Engineer: The starting design is a nanobody against a filamentous hemagglutinin N-terminal domain-containing protein from Xanthomonas, both numbered sequentially.

Target: MHATIHTATSPRTLPLRHCPLAVALAAALMTMPVSGLAQVAANQLPTGGSIAGGTGTINAVNGSSRTVDQTSSRMALTWSAFDIGSSATMIFNQPSASSVVLNLVQSGNPTQIYGNINANGQVFLLTATAY

Starting design: QVQLQESGGGLVQPGGSLRLSCAASGTTISILGMGWYRQAPGKERELVASINFAGIKKYAESVEGRFTISRDNVKNTLYLQMNSLKPEDTAMYYCRDLFFGSWGQGTQVTVSS

Backbone model:
């Protein structure tokens, strides 16, 4: 199993870049030239989420956002897909700047993040690539 | 929450082999960094081998080439294959979840002629 860490880059994601210790999300995808082949809806948000460890809540989509409320210092989540559309925001509310949430994406397809991720702690995104 | 149970320890002659197992419950092992530690009498607990979430393995210098860490995500089980065992490998061996920090209760390995 091969896990990949991605850093998301989008227009107006500056808050994530200026949060020391708040976000450690690595996703750098320059696949936009082939966007006609792999389409992500503008309001797409991560789907099929489940809590694999720790405590918290994965809230229902509200408009163009989905919020995870973490209550333990460390939390682990699994997702069927973690694609984020260009008009969508994924929000992680964590107890402190030192809190950690681990997100395992179980899709065999590359995760495409065009929108925003906001967090007040550390967020890791792990993608599994089947061989 | 996370519960870890080691098995597979025992008494073995120098040069022998053992395979330790660590059955995990309360989480999915495929998303955890996992490690094997050991503690000999009168010594501090030391890291023997680890496997991170990306599948990258690391070993203590004293066991490199002799021990192999692996995991089976279907069985939710961590393994330590121990070959060419030496008397200095005698210790209580512990499985650890590196993300949540949980420990197993340990399994004894004794290498003696």
């Amino acid at each position: 199993m091969h896990a990949t860490i991605h850093t998301a880059t989008s227009p107006r994601t500056l808050p994530l870049r200026h949060c020391p210790l708040a976000v450690a999300l690595a996703a750098a995808l320059m696949t936009m030239p082939v966007s006609g082949l792999a389409q992500v809806a503008a309001n797409q948000l991560p789907t099929g989420g489940s809590i694999a460890g720790g405590t918290g809540t994965i809230n229902a989509v509200n408009g163009s956002s989905r919020t995870v409320d973490q209550t333990s210092s460390r939390m682990a989540l699994t997702w069927s897909a973690f694609d984020i559309g260009s008009s969508a925001t994924m929000i992680f509310n964590q107890p402190s700047a030192s809190s950690v949430v681990l997100n395992l994406v179980q899709s065999g397809n590359p995760t495409q993040i065009y929108g925003n991720i906001n967090a007040n702690g550390q967020v890791f995104l792990l993608t599994a690539t089947a061989y | 929450q996370v519960q870890l149970q080691e098995s597979g320890g025992g008494l073995v002659q120098p040069g022998g082999s053992l395979r330790l197992s660590c059955a995990a419950s309360g989480t999915t092992i495929s998303i955890l960094g996992m490690g094997w530690y050991r503690q000999a009498p009168g010594k501090e607990r030391e890291l023997v081998a680890s496997i991170n979430f990306a599948g990258i393995k690391k070993y203590a210098e004293s066991v490199e080439g002799r021990f192999t860490i692996s995991r089976d995500n279907v069985k939710n089980t961590l393994y330590l294959q121990m070959n060419s065992l030496k008397p200095e490998d005698t210790a209580m061996y512990y499985c650890r979840d590196l993300f949540f920090g949980s420990w197993g209760q340990g399994t004894q390995v004794t290498v003696s002629s």

How does it sit?

Analyst: The binder's CDR3 puts Phe99 against target Arg74, Met75, Val100 and Leu102, and Phe100 against target Gly53, Arg74 and Ala76. In CDR1, Ile31 meets target Leu104; in CDR2, Phe53 meets target Ile5 and Leu126. These structures and all the binding changes are computed, not measured.

Engineer: Is a design with p.Phe99Tyr and p.Phe100Asp, changing both those CDR3 rings, a stronger binder?

Analyst: No, it is predicted to be weaker, with no reliable pose. Adding a hydroxyl and a charge probably suits this largely nonpolar patch poorly. The start remains the working design.

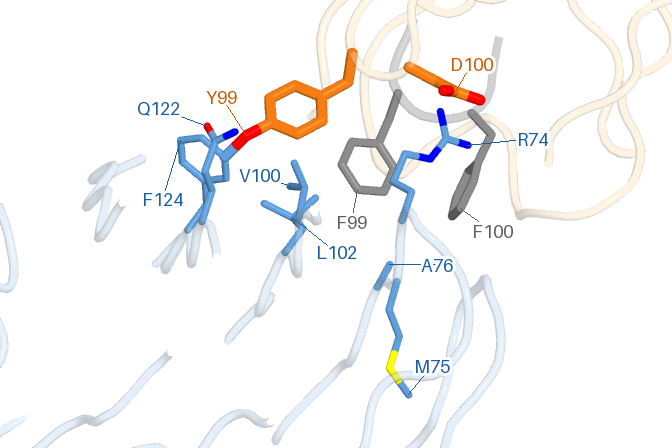
Binder p.Phe99Tyr and p.Phe100Asp near target Arg74, Met75 and Leu102, with old side chains gray, new ones orange and target residues blue. Here and below, any dashes link polar atoms that lie close in one sampled model; the description keeps to bonds found in a majority of the models.

Engineer: Predict the consequence of p.Ile31Arg and p.Phe53Tyr, where the old residues touch target Leu104, Ile5 and Leu126.

Analyst: Probably weaker engagement. The placement becomes uncertain. Arginine may be ill-suited beside that leucine, though either change could be responsible.

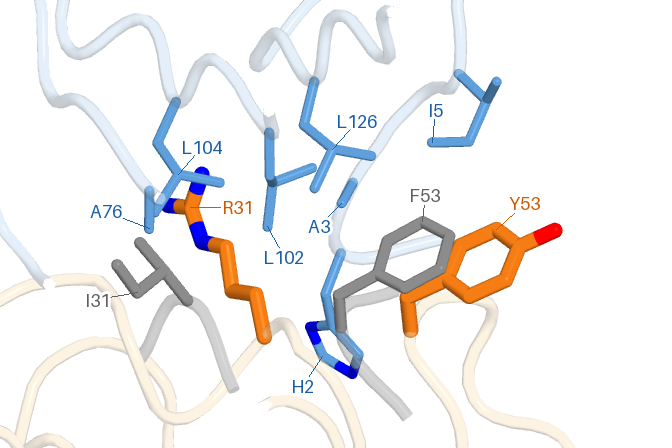
Binder p.Ile31Arg and p.Phe53Tyr near target Ile5, Leu104 and Leu126.

Engineer: How do p.Ile31Val and p.Ala54Leu stack up? Ile31 rests on target Leu104; CDR2's Ala54 has no lasting partner.

Analyst: Roughly level in the predictions, so neither is kept. The pose shifts, Val31 touches target Ala52 and Leu104, and Leu54 reaches target Ala128, without evident benefit.

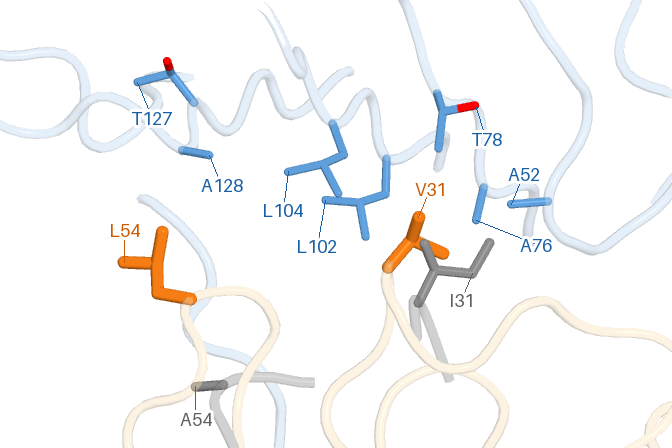
Binder p.Ile31Val and p.Ala54Leu near target Ala52, Leu104 and Ala128.

Engineer: What happens with p.Thr27Asn and p.Phe99Tyr? CDR1's Thr27 grazes target Ala52, and Phe99 occupies the patch around target Met75.

Analyst: Predicted binding decreases, and no dependable pose emerges. Tyr99 now appears in two weaker designs, which casts suspicion on its hydroxyl without isolating it.

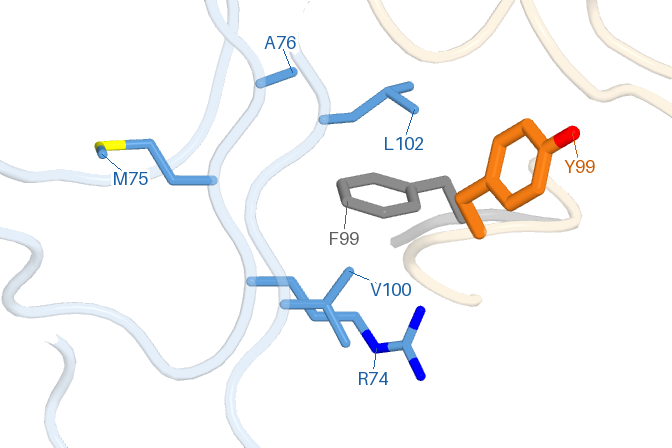
Binder p.Phe99Tyr, overlaid on the earlier pose, near target Met75, Val100 and Leu102.

Engineer: Would p.Ser30Asn and p.Phe53Leu alter binding? CDR1's Ser30 has no regular contact; Phe53 lies against target Ile5 and Leu126.

Analyst: Essentially no, by prediction, and neither is retained. Asn30 stays free while Leu53 moves to target Leu102, suggesting the ring is dispensable there.

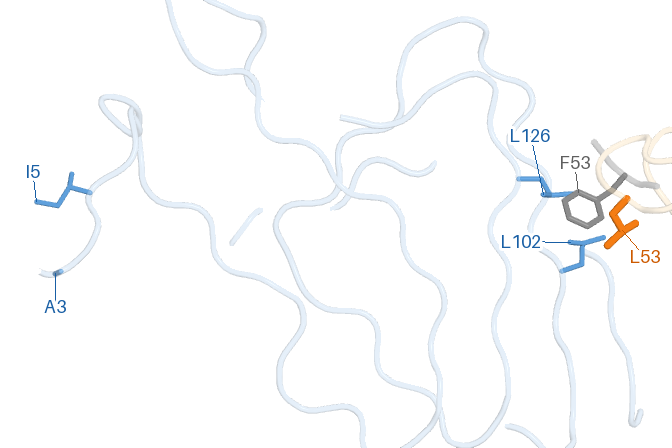
Binder p.Phe53Leu near target Ile5, Leu102 and Leu126.

Engineer: What verdict for p.Phe53Leu with p.Phe99Asp, replacing the rings against target Leu126 and Met75, respectively?

Analyst: Unfavourable; modelled binding drops sharply and the pose is unresolved. Leu53 was just tolerated, so the likelier cause is a small, charged aspartate facing hydrophobic side chains.

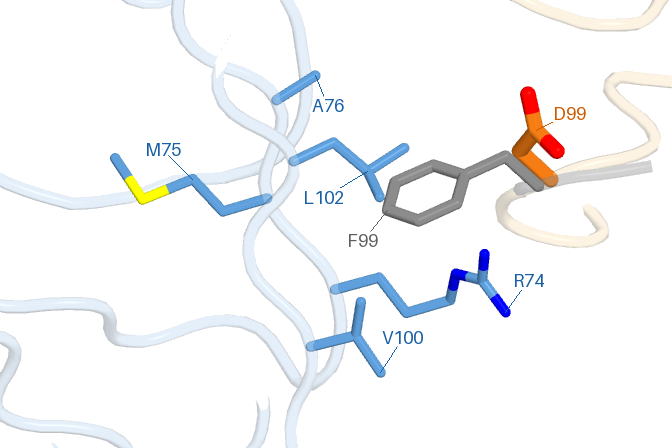
Binder p.Phe99Asp near target Met75, Val100 and Leu102.

Engineer: Do p.Ile31Met and p.Phe99Ile make a stronger binder? The originals touch target Leu104 and the Met75 patch, respectively.

Analyst: No, a much weaker one is predicted, without a trustworthy pose. Both replacements are hydrophobic, so shape probably matters too: branched isoleucine cannot reproduce a flat ring.

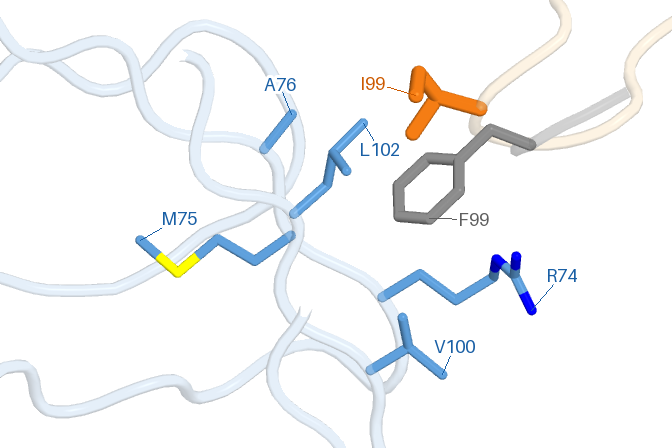
Binder p.Phe99Ile near target Arg74, Met75 and Leu102.

Engineer: Predict the effect of p.Phe53Arg and p.Leu98Asp. Phe53 contacts target Ile5 and Leu126; CDR3's Leu98 has no consistent partner.

Analyst: Probably far stronger engagement, making this the working design. Arg53 lies against target Leu104, Asp98 has no steady contact, and target Ala76 passes from binder Phe100 to Phe99. The contacts don't explain so large a gain, or which change supplies it.

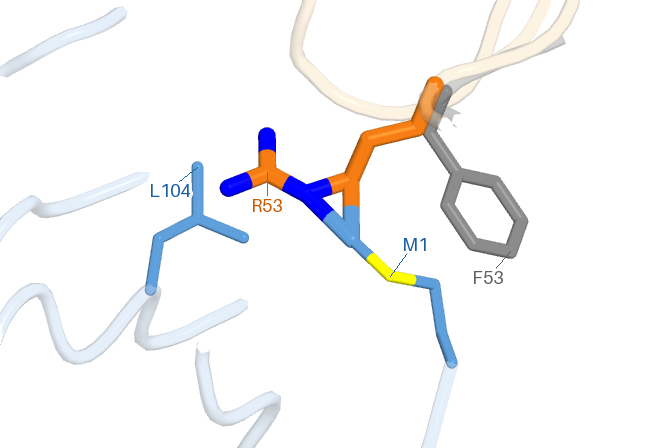
Binder p.Phe53Arg near target Met1 and Leu104, with the old binder overlaid on the new pose.

Engineer: How do p.Phe99Trp and p.Phe100Met compare? Phe99 covers its patch and hydrogen-bonds through its backbone to target Arg74; Phe100 touches target Gly53, Gly54 and Arg74.

Analyst: Far behind the working design in the predictions, with no settled pose. Tryptophan may be too bulky, and methionine may cover the glycines less well than a ring.

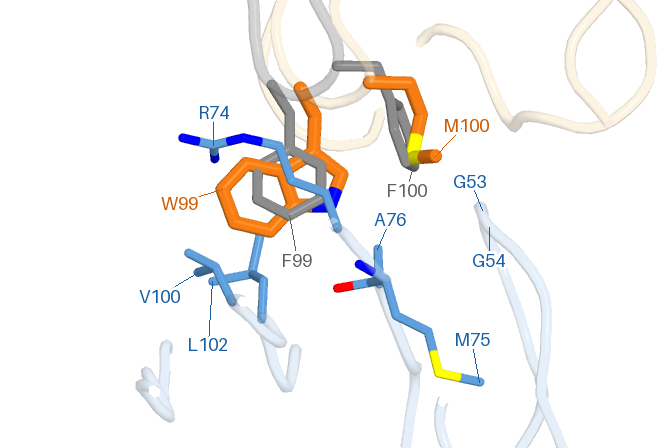
Binder p.Phe99Trp and p.Phe100Met near target Gly53, Gly54, Arg74 and Met75.

Engineer: What happens with p.Ile31Val and p.Gly101Glu? Ile31 now rests on target Ala76; CDR3's Gly101 makes no lasting contact.

Analyst: Predicted binding increases, and both carry forward. Val31 keeps target Ala76, while Glu101 finds no stable partner. Long-range attraction to target Arg74 is conceivable, but the contacts leave the gain unexplained.

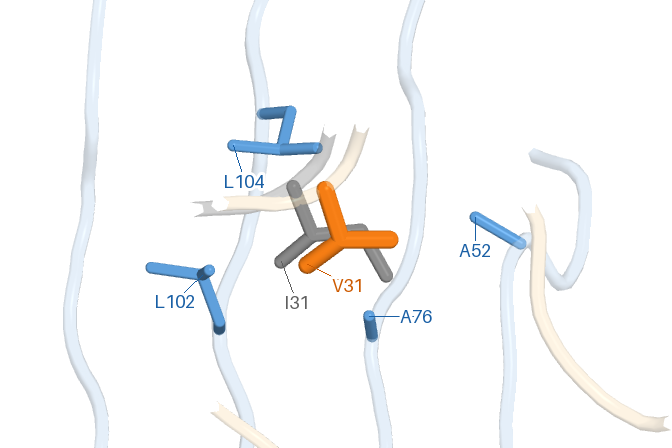
Binder p.Ile31Val near target Ala76 and Leu104.

Engineer: Would p.Thr28Asp and p.Leu32Ser in CDR1 make a difference? Thr28 has a backbone-to-backbone hydrogen bond with target Ala52; Leu32 touches target Leu102.

Analyst: Yes, stronger binding is expected, and both join the working design. Asp28 keeps that bond and also nestles against Ala52, while Ser32 lets go of Leu102. Binder Val31 gains target Leu104 as Arg53 loses its hold there, and Phe100 gains target Met75 and Ala76. The pair may let the loops settle closer.

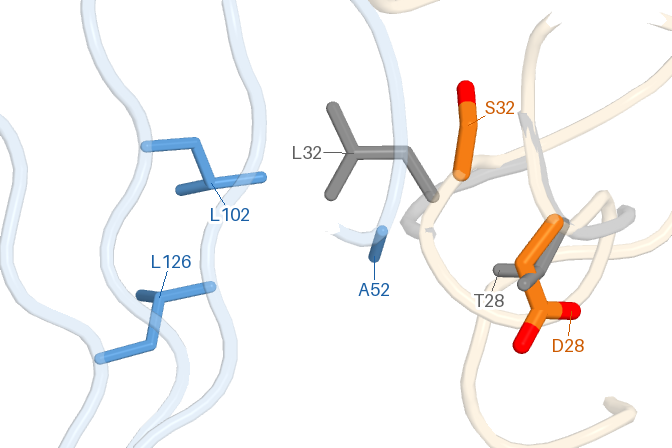
Binder p.Thr28Asp and p.Leu32Ser near target Ala52 and Leu102.

Engineer: Your verdict on p.Ile29Val in CDR1 and p.Asn52Ser in CDR2, where neither original steadily touches the target?

Analyst: Neutral; predicted binding is flat, so the working design stands. Binder Arg53 regains target Leu104, but both new residues remain uninvolved, which probably explains the indifference.

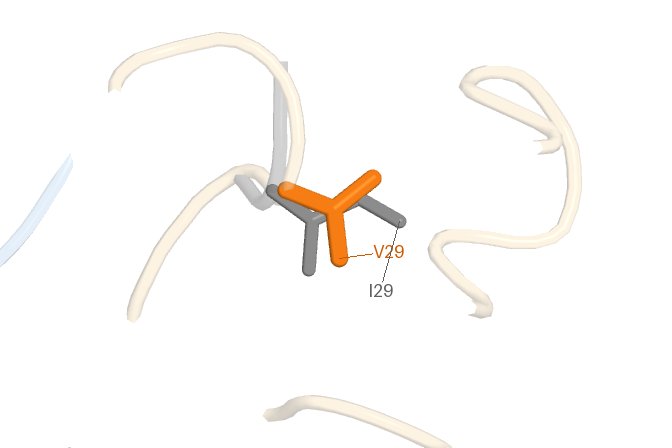
Binder p.Ile29Val, with no target residue close enough to draw.

Engineer: Is binding stronger with p.Arg53Tyr and p.Phe99Thr? Arg53 brushes target Leu104 and Leu126; Phe99 holds target Arg74, Met75, Val100 and Leu102.

Analyst: No, it is modelled as far weaker, with an uncertain pose. Small, polar threonine probably leaves the patch underfilled, though Tyr53 may contribute.

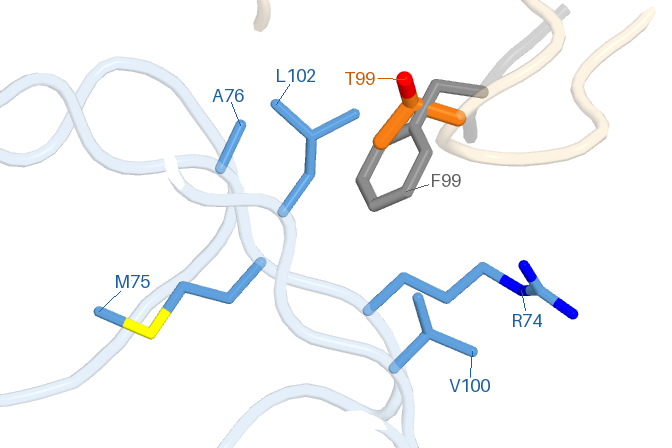
Binder p.Phe99Thr near target Met75, Val100 and Leu102.

Engineer: Predict the consequence of p.Gly26Phe and p.Thr27Ile in CDR1. Gly26 hydrogen-bonds backbone to backbone with target Gly54; Thr27 skims target Ala52 and Gly53.

Analyst: Probably much weaker engagement. The bond disappears, Phe26 only grazes target Gly53 and Gly54, and Ile27 touches as lightly as threonine. A side chain at 26 may prevent the backbones from meeting.

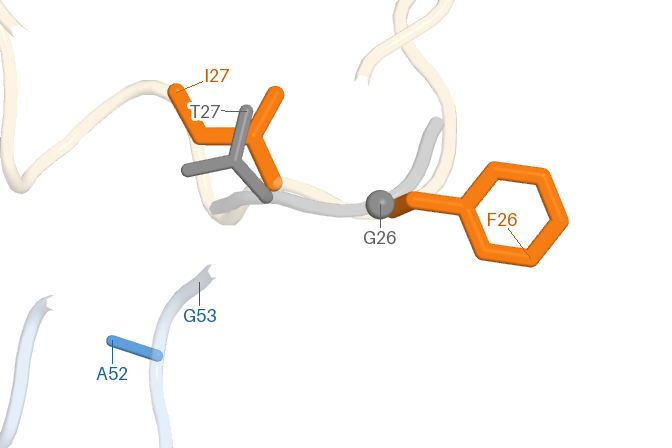
Binder p.Gly26Phe and p.Thr27Ile near target Ala52 and Gly53.

Engineer: Where do p.Phe99Ile and p.Glu101Trp stand? Phe99 sits against the target's Met75 patch, and Glu101 now brushes target Arg74.

Analyst: Far behind, by prediction, and without a credible pose. Isoleucine again may fit poorly, while tryptophan adds bulk and removes a negative charge near the arginine.

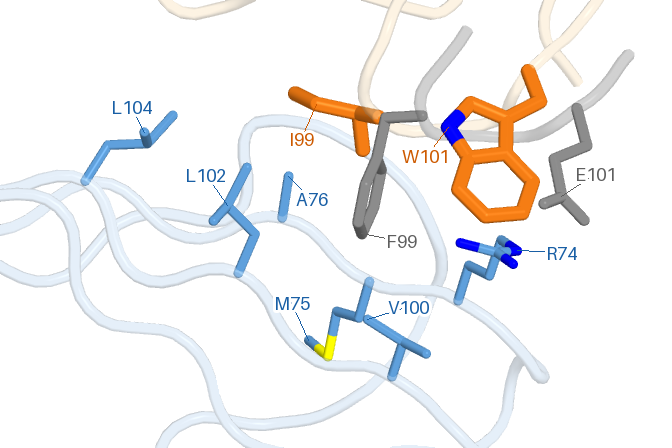
Binder p.Phe99Ile and p.Glu101Trp near target Arg74, Met75 and Leu102.

Engineer: What happens with p.Gly26Ser and p.Phe99Tyr, where the originals hydrogen-bond to target Gly54 and Arg74, respectively?

Analyst: Computed binding decreases steeply. Tyr99 keeps phenylalanine's contacts and adds hydrogen bonds to the backbone of target Met75, Val100 and Leu102, so its hydroxyl can be accommodated. However, Ser26 loses the Gly54 bond, and binder Phe100 also loses that glycine. Position 26 may be the problem, although no Tyr99 design has helped.

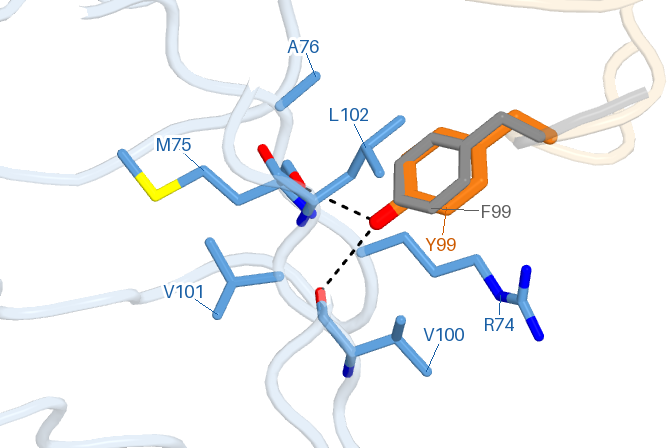
Binder p.Phe99Tyr near target Met75, Val100 and Leu102.

Engineer: Would p.Phe99Lys and p.Glu101Asp change binding? Phe99 covers target Arg74, Met75, Val100 and Leu102; Glu101 lightly touches that arginine.

Analyst: Yes, the prediction is much weaker binding, with no clear pose. Lysine brings positive charge beside an arginine and hydrophobic residues, plausibly costing more than the shortened acid.

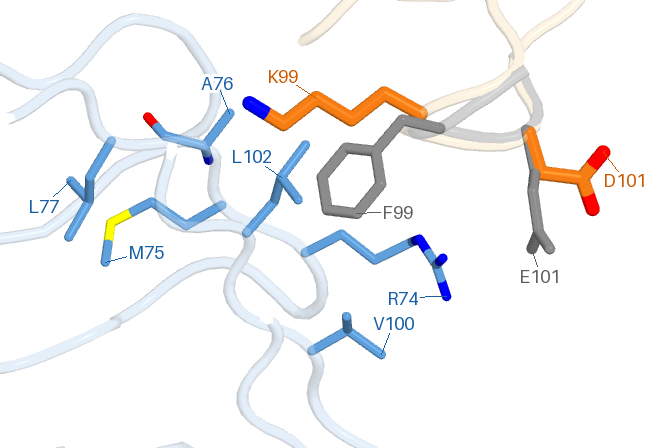
Binder p.Phe99Lys and p.Glu101Asp, overlaid on the earlier pose, near target Arg74 and Leu102.

Engineer: What verdict for p.Val31Ile and p.Phe99Asp? Val31 contacts target Ala76 and Leu104, and Phe99 the Met75 patch.

Analyst: Very unfavourable; predicted binding goes down and the pose is unreliable. Earlier designs accommodate Ile31, so losing the ring to aspartate is the likelier cause.

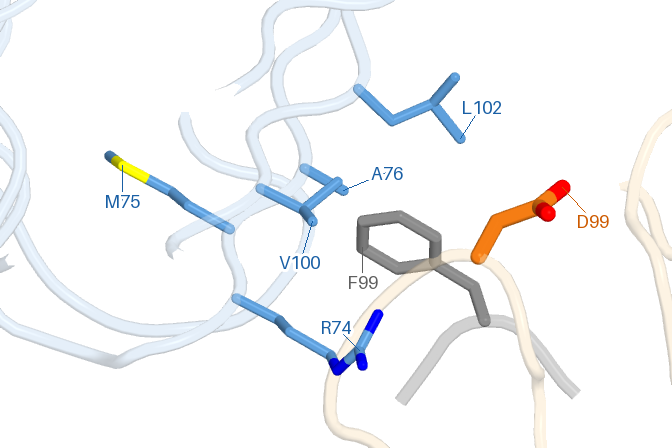
Binder p.Phe99Asp near target Arg74, Met75 and Val100.

Engineer: Which design is best overall?

Analyst: The one combining p.Thr28Asp, p.Ile31Val, p.Leu32Ser, p.Phe53Arg, p.Leu98Asp and p.Gly101Glu. Its predicted binding is far better than the start's, and its modelled interface is confident.

Final design: QVQLQESGGGLVQPGGSLRLSCAASGTDISVSGMGWYRQAPGKERELVASINRAGIKKYAESVEGRFTISRDNVKNTLYLQMNSLKPEDTAMYYCRDDFFESWGQGTQVTVSS

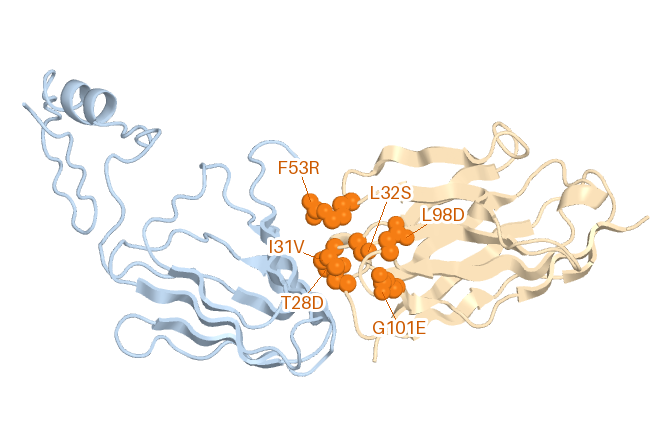
The final complex, target pale blue and binder pale orange, with side chains that differ from the start as orange spheres.

Engineer: What does this target want from a binder?

Analyst: The predictions favor two CDR3 phenylalanines: Phe99 against target Arg74, Met75, Val100 and Leu102, and Phe100 across target Gly53, Gly54 and Arg74 through Ala76. In CDR1, they favor Gly26 and Asp28 bonding through their backbones to target Gly54 and Ala52, with a compact hydrophobe such as Val31 against target Ala76 and Leu104.

Binder Ser32, Arg53, Asp98 and Glu101 accompany predicted gains while making little direct contact. Since every change comes paired, individual credit stays uncertain. The predictions argue against putting a side chain at binder position 26 or replacing either CDR3 phenylalanine, whether with a charged residue, a smaller one or a larger ring.